Mutating a minibinder against a GntR family regulator

The target was a GntR family transcriptional regulator from Prevotellaceae, possibly just one domain of it. The site considered here took in a helix and loop near its N terminus and the helix at its C terminus.

Target sequence: MNFRDGQPIYLQIAERLMDEILAGQYTADERVPGVRDYSALLQVNVNTTVKAFDVLVQKGILYNKRGLGSFVSPDAIQIISDLRQDDLLNQLLPDLAHQMQHLGIPISKVVERLQQLISQRQEVQNSMAQTTSIV

Starting minibinder, 86 residues: DDFNYYWRELIDFVAAAYRRYKERKAEADDDEDARDLLREFKAELKRKYKEIVREIREQGLPEDAILFGRAYRKFFREIMRRIERR

Computed backbone of the complex, before any changes:
Amino acid sequence: MNFRDGQPIYLQIAERLMDEILAGQYTADERVPGVRDYSALLQVNVNTTVKAFDVLVQKGILYNKRGLGSFVSPDAIQIISDLRQDDLLNQLLPDLAHQMQHLGIPISKVVERLQQLISQRQEVQNSMAQTTSIV
Amino acid sequence: DDFNYYWRELIDFVAAAYRRYKERKAEADDDEDARDLLREFKAELKRKYKEIVREIREQGLPEDAILFGRAYRKFFREIMRRIERR
Repeated sequence: MNFRDGQPIYLQIAERLMDEILAGQYTADERVPGVRDYSALLQVNVNTTVKAFDVLVQKGILYNKRGLGSFVSPDAIQIISDLRQDDLLNQLLPDLAHQMQHLGIPISKVVERLQQLISQRQEVQNSMAQTTSIV
Repeated sequence: DDFNYYWRELIDFVAAAYRRYKERKAEADDDEDARDLLREFKAELKRKYKEIVREIREQGLPEDAILFGRAYRKFFREIMRRIERR
């Protein structure tokens, strides 16, 4: 696993596991790899992985069963999604708003461009939704 | 496009698994056997889905794997709803 400078390694491990949950590799009430196994998979220190799992438990994304390991919370996808939205809005929007004021960019122009970009992705998703007719 | 390739692989698998499920359900002796068959069908879908997501991630496409997961959850919910109506 390649780690980025400037961010604690245990947070990057937590982000990876959140990505795997969002992708459905581990689903609600499913057991995730143990700290030892996950540390070996990522080739990182076990204590760093413990710290990452502790963060995820504190956020309610994982829960522990004594003697059985760590499990994906039924609410995990919603919790991760809310955290990612908050991070995006709190970090991206202030900088964007500042640049818009500096350059005189009207809000309507940004909305139009975002609608174009979002529409491209929705066309792909709509095509997939039509495939349920096989049942 | 790589995403459409993986989605086609999933759909082909689900269509085949659903045909097998229907055939076996038609021969089921009671409701408990039918529920076991449905549970088996769901497990087959889950295993295939995880295989595909692993492949997408192994190609270095973690964001695509997340989008695939969102699509799968919507698809699975609708498939189960249609099965319950039949």

All structures were computed, and each reported effect rests on a model's assessment of the interface, with nothing measured. Each step was compared with the working design, the best sequence up to that point.

Step 1 combined Y49T and K50H in the binder's second helix, I66Q in its third, and R86F at its tail. The start had no reliable pose, so the old residues had no assignable partners. This sequence was predicted to bind more loosely. It was not placed reliably either, leaving no structural explanation.

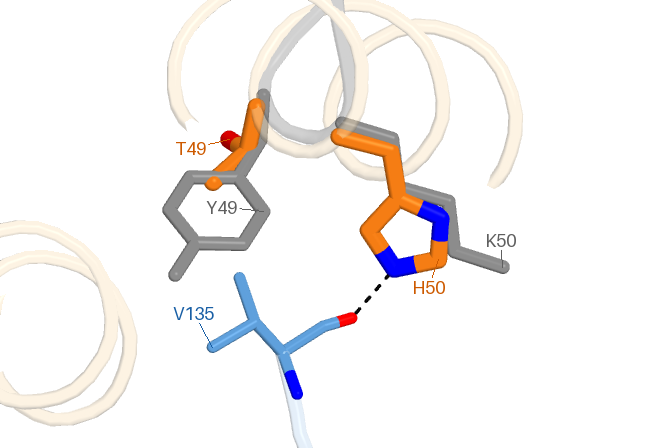
K50H and Y49T near target Val135, with the old binder laid onto the new pose; old side chains are gray, new ones orange and target residues blue. The close-ups each come from a single predicted structure, whose polar contacts are dashed; the description keeps to bonds found in a majority of the models.

Step 2 tried K50L alone, replacing a lysine with no known contacts. The mutation was predicted to disfavor binding, and the pose remained uncertain.

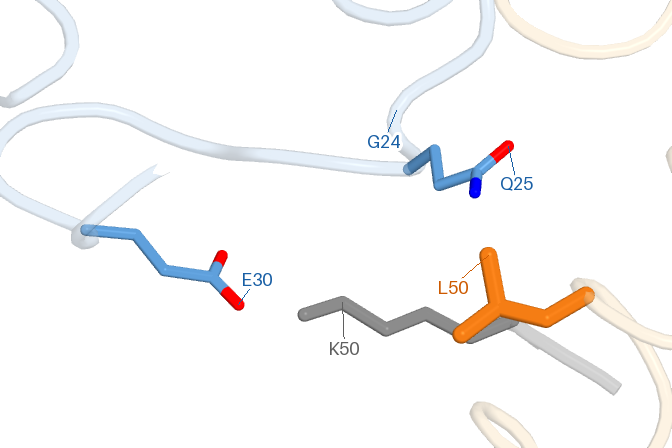
K50L with target Gly24, Gln25 and Glu30.

Step 3, V53E, put an acid in place of a second-helix valine whose partners were also unknown. It made predicted binding weaker, with no dependable pose to show why.

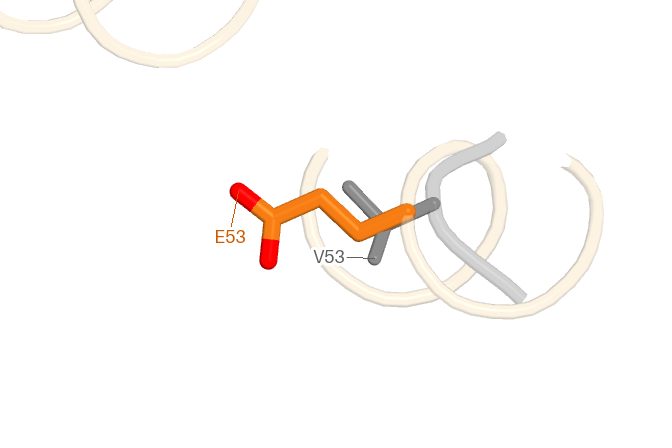
V53E, with the old binder laid onto the new pose and no target residue near enough to draw.

Step 4, V14Y, enlarged a first-helix valine that likewise had no assigned contacts. With it, the binder was expected to bind worse, and its placement stayed unresolved.

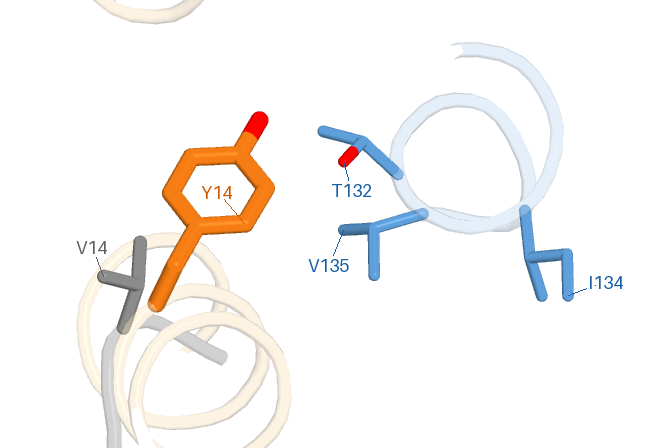
V14Y with target Thr132, Ile134 and Val135.

Step 5, R54D, reversed a charge in the second helix, where Arg54 had no established partner. This sequence was modelled as binding more loosely, again without a trustworthy pose.

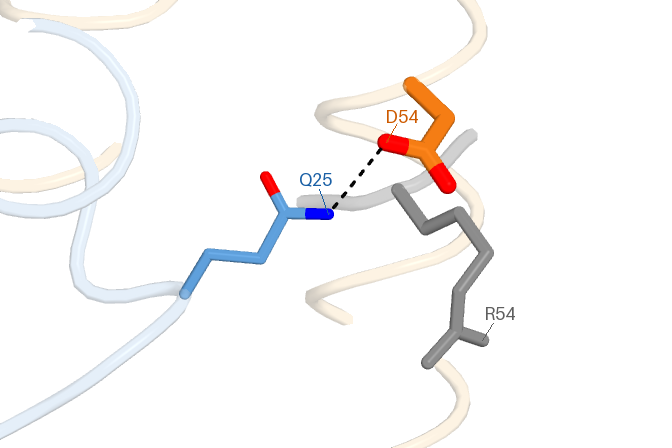
R54D with target Gln25.

Step 6, R57F, replaced another unassigned arginine, one turn further along. It was predicted to favor binding strongly and became the working design. A confident pose appeared, with Phe57 against target Arg16, Asp19, Glu20 and Ala23. Although that patch was mostly charged, the alanine and the carbon stems of its neighbors probably offered a good surface for a flat ring.

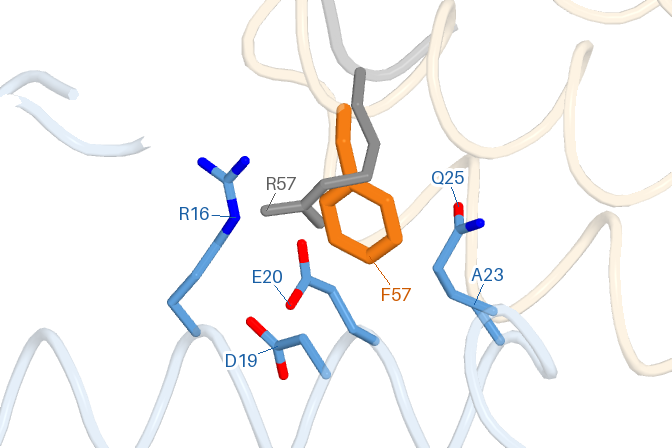
R57F with target Arg16, Asp19, Glu20, Ala23 and Gln25.

Step 7 combined I11L, L67N, I79V and R82Y. On the target, Ile11 had touched Thr131 and Ile134, Leu67 had grazed Gln125, Ile79 had rested on Thr132 and Val135, and Arg82 had hydrogen-bonded to Thr132. The set made predicted binding weaker. Leu11 only brushed Thr131, Val79 shifted to Ile134, and Tyr82 found no lasting partner. A looser hold on the target's C-terminal helix was a plausible cause, though no single mutation could be blamed.

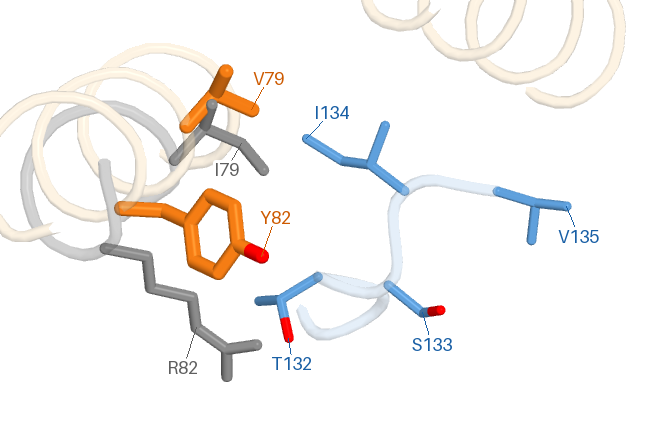
R82Y and I79V with target Thr132, Ser133, Ile134 and Val135.

Step 8, I66W, enlarged an isoleucine that lay against target Asp19 and Leu22. The binder was expected to bind worse. Trp66 kept only Leu22, and binder Pro62 also lost Asp19, suggesting that the large ring fitted this spot poorly.

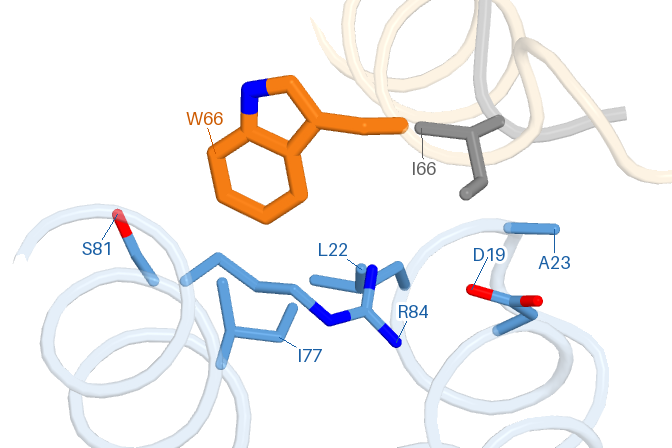
I66W with target Asp19, Leu22, Ala23, Ile77, Ser81 and Arg84.

Step 9 combined Y49E, R54T, I66Q and I83A. Tyr49 had hydrogen-bonded to the target's Ala23 backbone and touched Gly24. Arg54 had formed a salt bridge with Glu20 and hydrogen bonds with Gln25 and Tyr26, while sitting near the like-charged Arg16. Ile66 had covered Asp19 and Leu22, and Ile83 had skimmed Val135. The sequence was predicted to bind far more loosely. No reliable pose survived, perhaps because three mutations disturbed the same N-terminal patch at once.

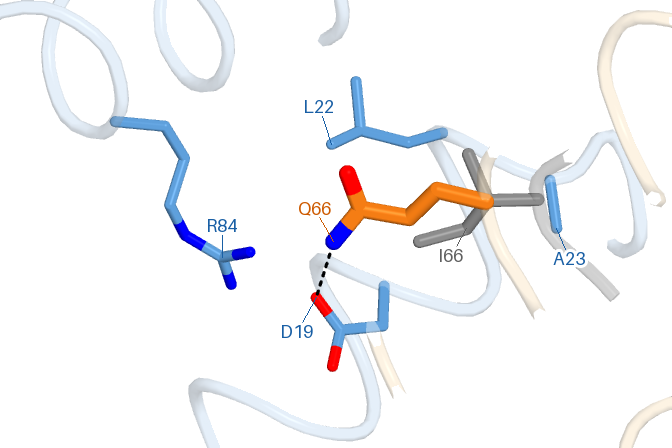
I66Q with target Asp19, Leu22, Ala23 and Arg84.

Step 10 combined I11F, R54G, P62L and L67I. Ile11, Arg54 and Leu67 had the contacts already described, and Pro62 sat against target Asp19. The set was predicted to disfavor binding strongly. Phe11 kept both partners, but Gly54 retained only a backbone hydrogen bond to Gln25, Leu62 hardly reached Asp19, and Ile67 grazed Arg121. Lost contacts and glycine's tendency to loosen helices may both have contributed.

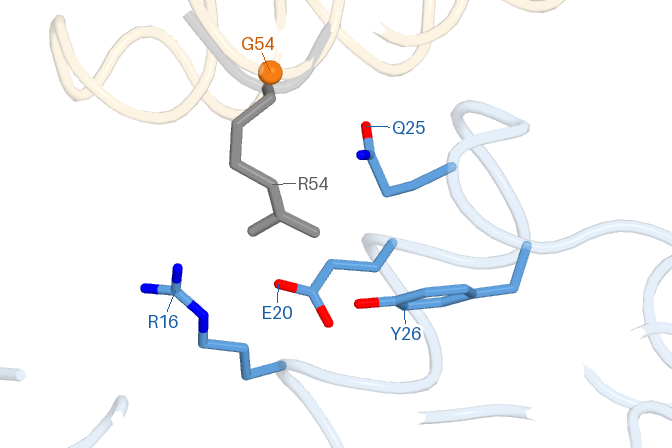
R54G with target Arg16, Glu20, Gln25 and Tyr26.

Step 11 combined V14L, Y49W, R70E and A71H. The old residues had touched target Ile134, Ala23 and Gly24, Gln125 (faintly), and Met128, respectively. Predicted binding was about the same, so the working design stood. Trp49 added packing on Ala23 and Thr27, and His71 on Gln125, while Leu14 and Glu70 held no steady contacts. Gains and losses may have cancelled.

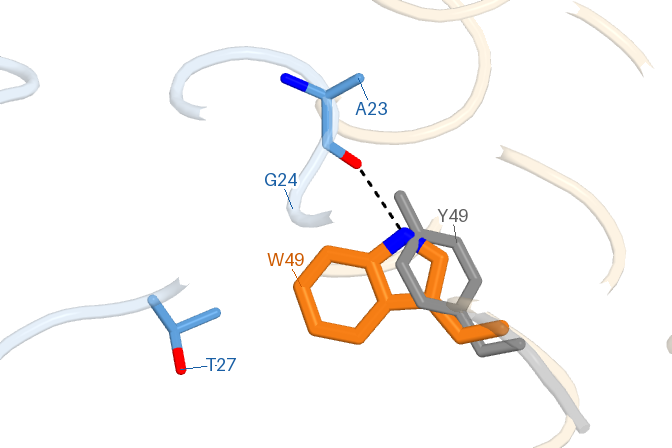
Y49W with target Ala23, Gly24 and Thr27.

Step 12, F57Q, put an amide in place of the ring lying on target Arg16, Asp19, Glu20 and Ala23. The binder was expected to bind much worse. Gln57 touched only Glu20, and binder Lys50 and Val53 lost contacts with Gln25. The ring had apparently helped seat the surrounding helix too.

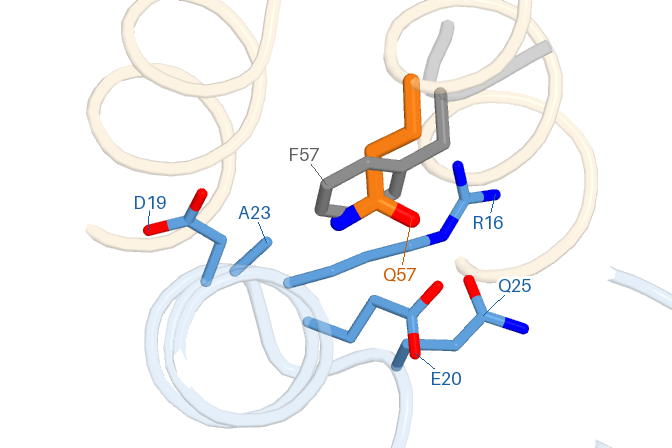
F57Q with target Arg16, Asp19, Glu20, Ala23 and Gln25.

Step 13 combined N4L, I11M, Y49K and R82K. Asn4 had grazed target Met128, Ile11 had touched Thr131 and Ile134, and Tyr49 and Arg82 had hydrogen-bonded to Ala23 and Thr132, respectively. This sequence was predicted to bind more tightly and became the working design. Leu4 brushed Val124 and Ser127, Met11 kept Thr131, Lys49 bonded to the Gly24 backbone, and Lys82 held the Thr132 backbone while packing on Val135. Binder Lys46 gained Thr27 and Val53 gained Ala23, while Arg54 lost both its salt bridge and its unfavorable closeness to Arg16. A better fit along the target's loop may have helped, but no mutation was tested alone.

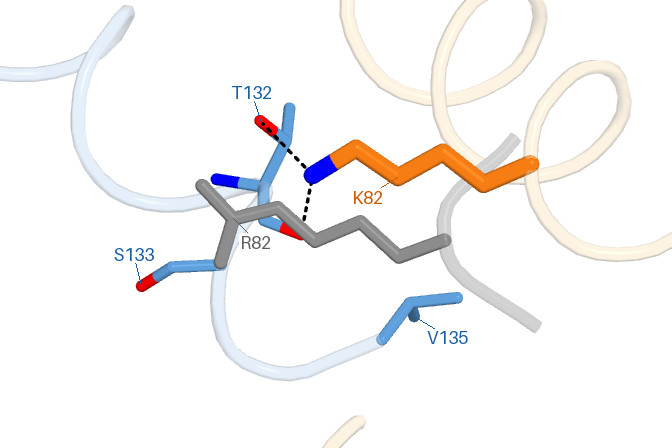
R82K with target Thr132, Ser133 and Val135.

Step 14, A15V, enlarged a first-helix alanine that just reached target Ile134. Its predicted influence was roughly neutral, and it was not kept. Val15 packed against Ile134 while binder Lys46 lost its packing on Thr27, so the extra contact seemed to buy little.

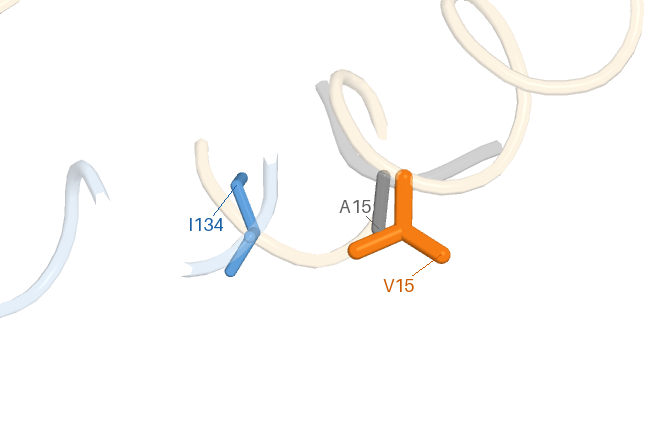
A15V with target Ile134.

Step 15 combined V14A, R24A, K46D and F75N. Val14 had touched target Ile134, Arg24 had no steady partner, Lys46 had engaged Thr27 and formed a salt bridge with Glu30, and Phe75 had rested on Thr132. Predicted binding was little different, and the set was not kept. Ala14 still reached Ile134, while Ala24 and Asp46 made no steady contacts. Asn75 added a hydrogen bond to Thr132, as did binder Trp7, possibly offsetting the lost salt bridge.

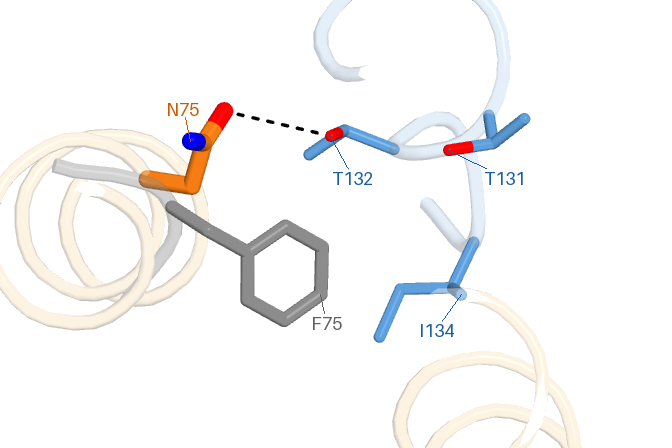
F75N with target Thr131, Thr132 and Ile134.

Step 16, F57E, replaced the ring, by then lying on target Asp19, Glu20 and Ala23, with an acid. The binder was expected to bind far worse. The confident pose vanished, probably because glutamate gave up the ring's packing and brought negative charge up to two target acids.

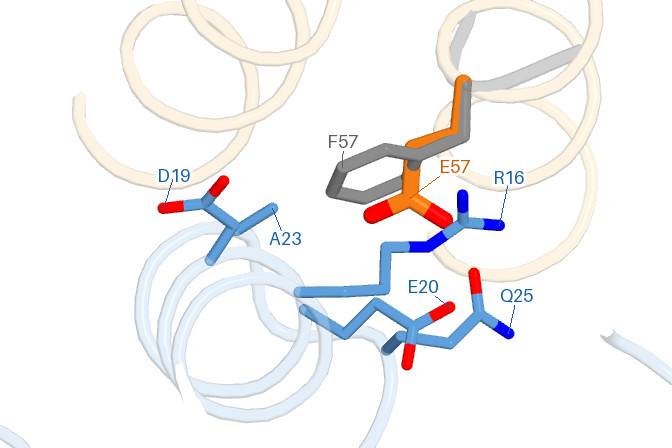
F57E with target Arg16, Asp19, Glu20, Ala23 and Gln25, with the variant laid onto the earlier design's pose.

The best design overall came from step 13. It carried R57F, N4L, I11M, Y49K and R82K, had a confident modelled interface, and was predicted to bind far better than the start.

Final sequence: DDFLYYWRELMDFVAAAYRRYKERKAEADDDEDARDLLREFKAELKRKKKEIVREIFEQGLPEDAILFGRAYRKFFREIMRKIERR

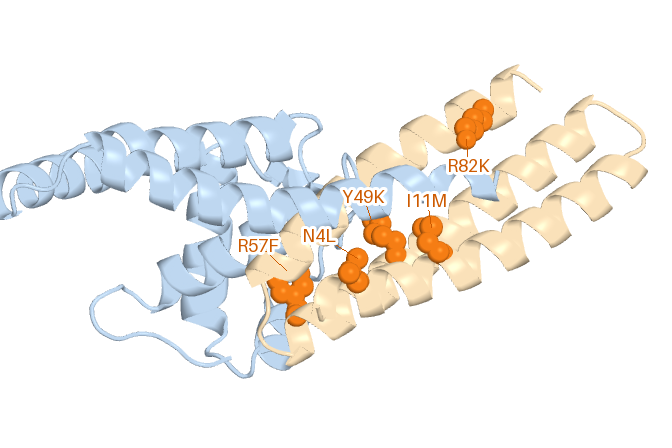
The final complex, with the target pale blue, the binder pale orange and side chains that differ from the start as orange spheres.

Above all, the predictions favored a hydrophobic ring at binder position 57, over target Asp19, Glu20 and Ala23. Phenylalanine far outperformed arginine, glutamine and glutamate there. Nearby, they preferred isoleucine to tryptophan at position 66, against target Leu22. The target's Gly24 to Glu30 loop was met by binder Val53 and the basic Lys46, Lys49, Lys50 and Arg54, although Lys46 could be replaced within one set at no net cost.

Along the target's C-terminal helix, the favored design used mostly nonpolar side chains, notably binder Phe3, Trp7, Met11, Tyr18, Phe75, Ile79 and Ile83, with Lys82 and Arg86 hydrogen-bonding to the target backbone. Those individual preferences were less certain, since none was tested alone. The predictions argued against polar residues at 57 and extra bulk at 66, and more tentatively against removing the long side chain at 54.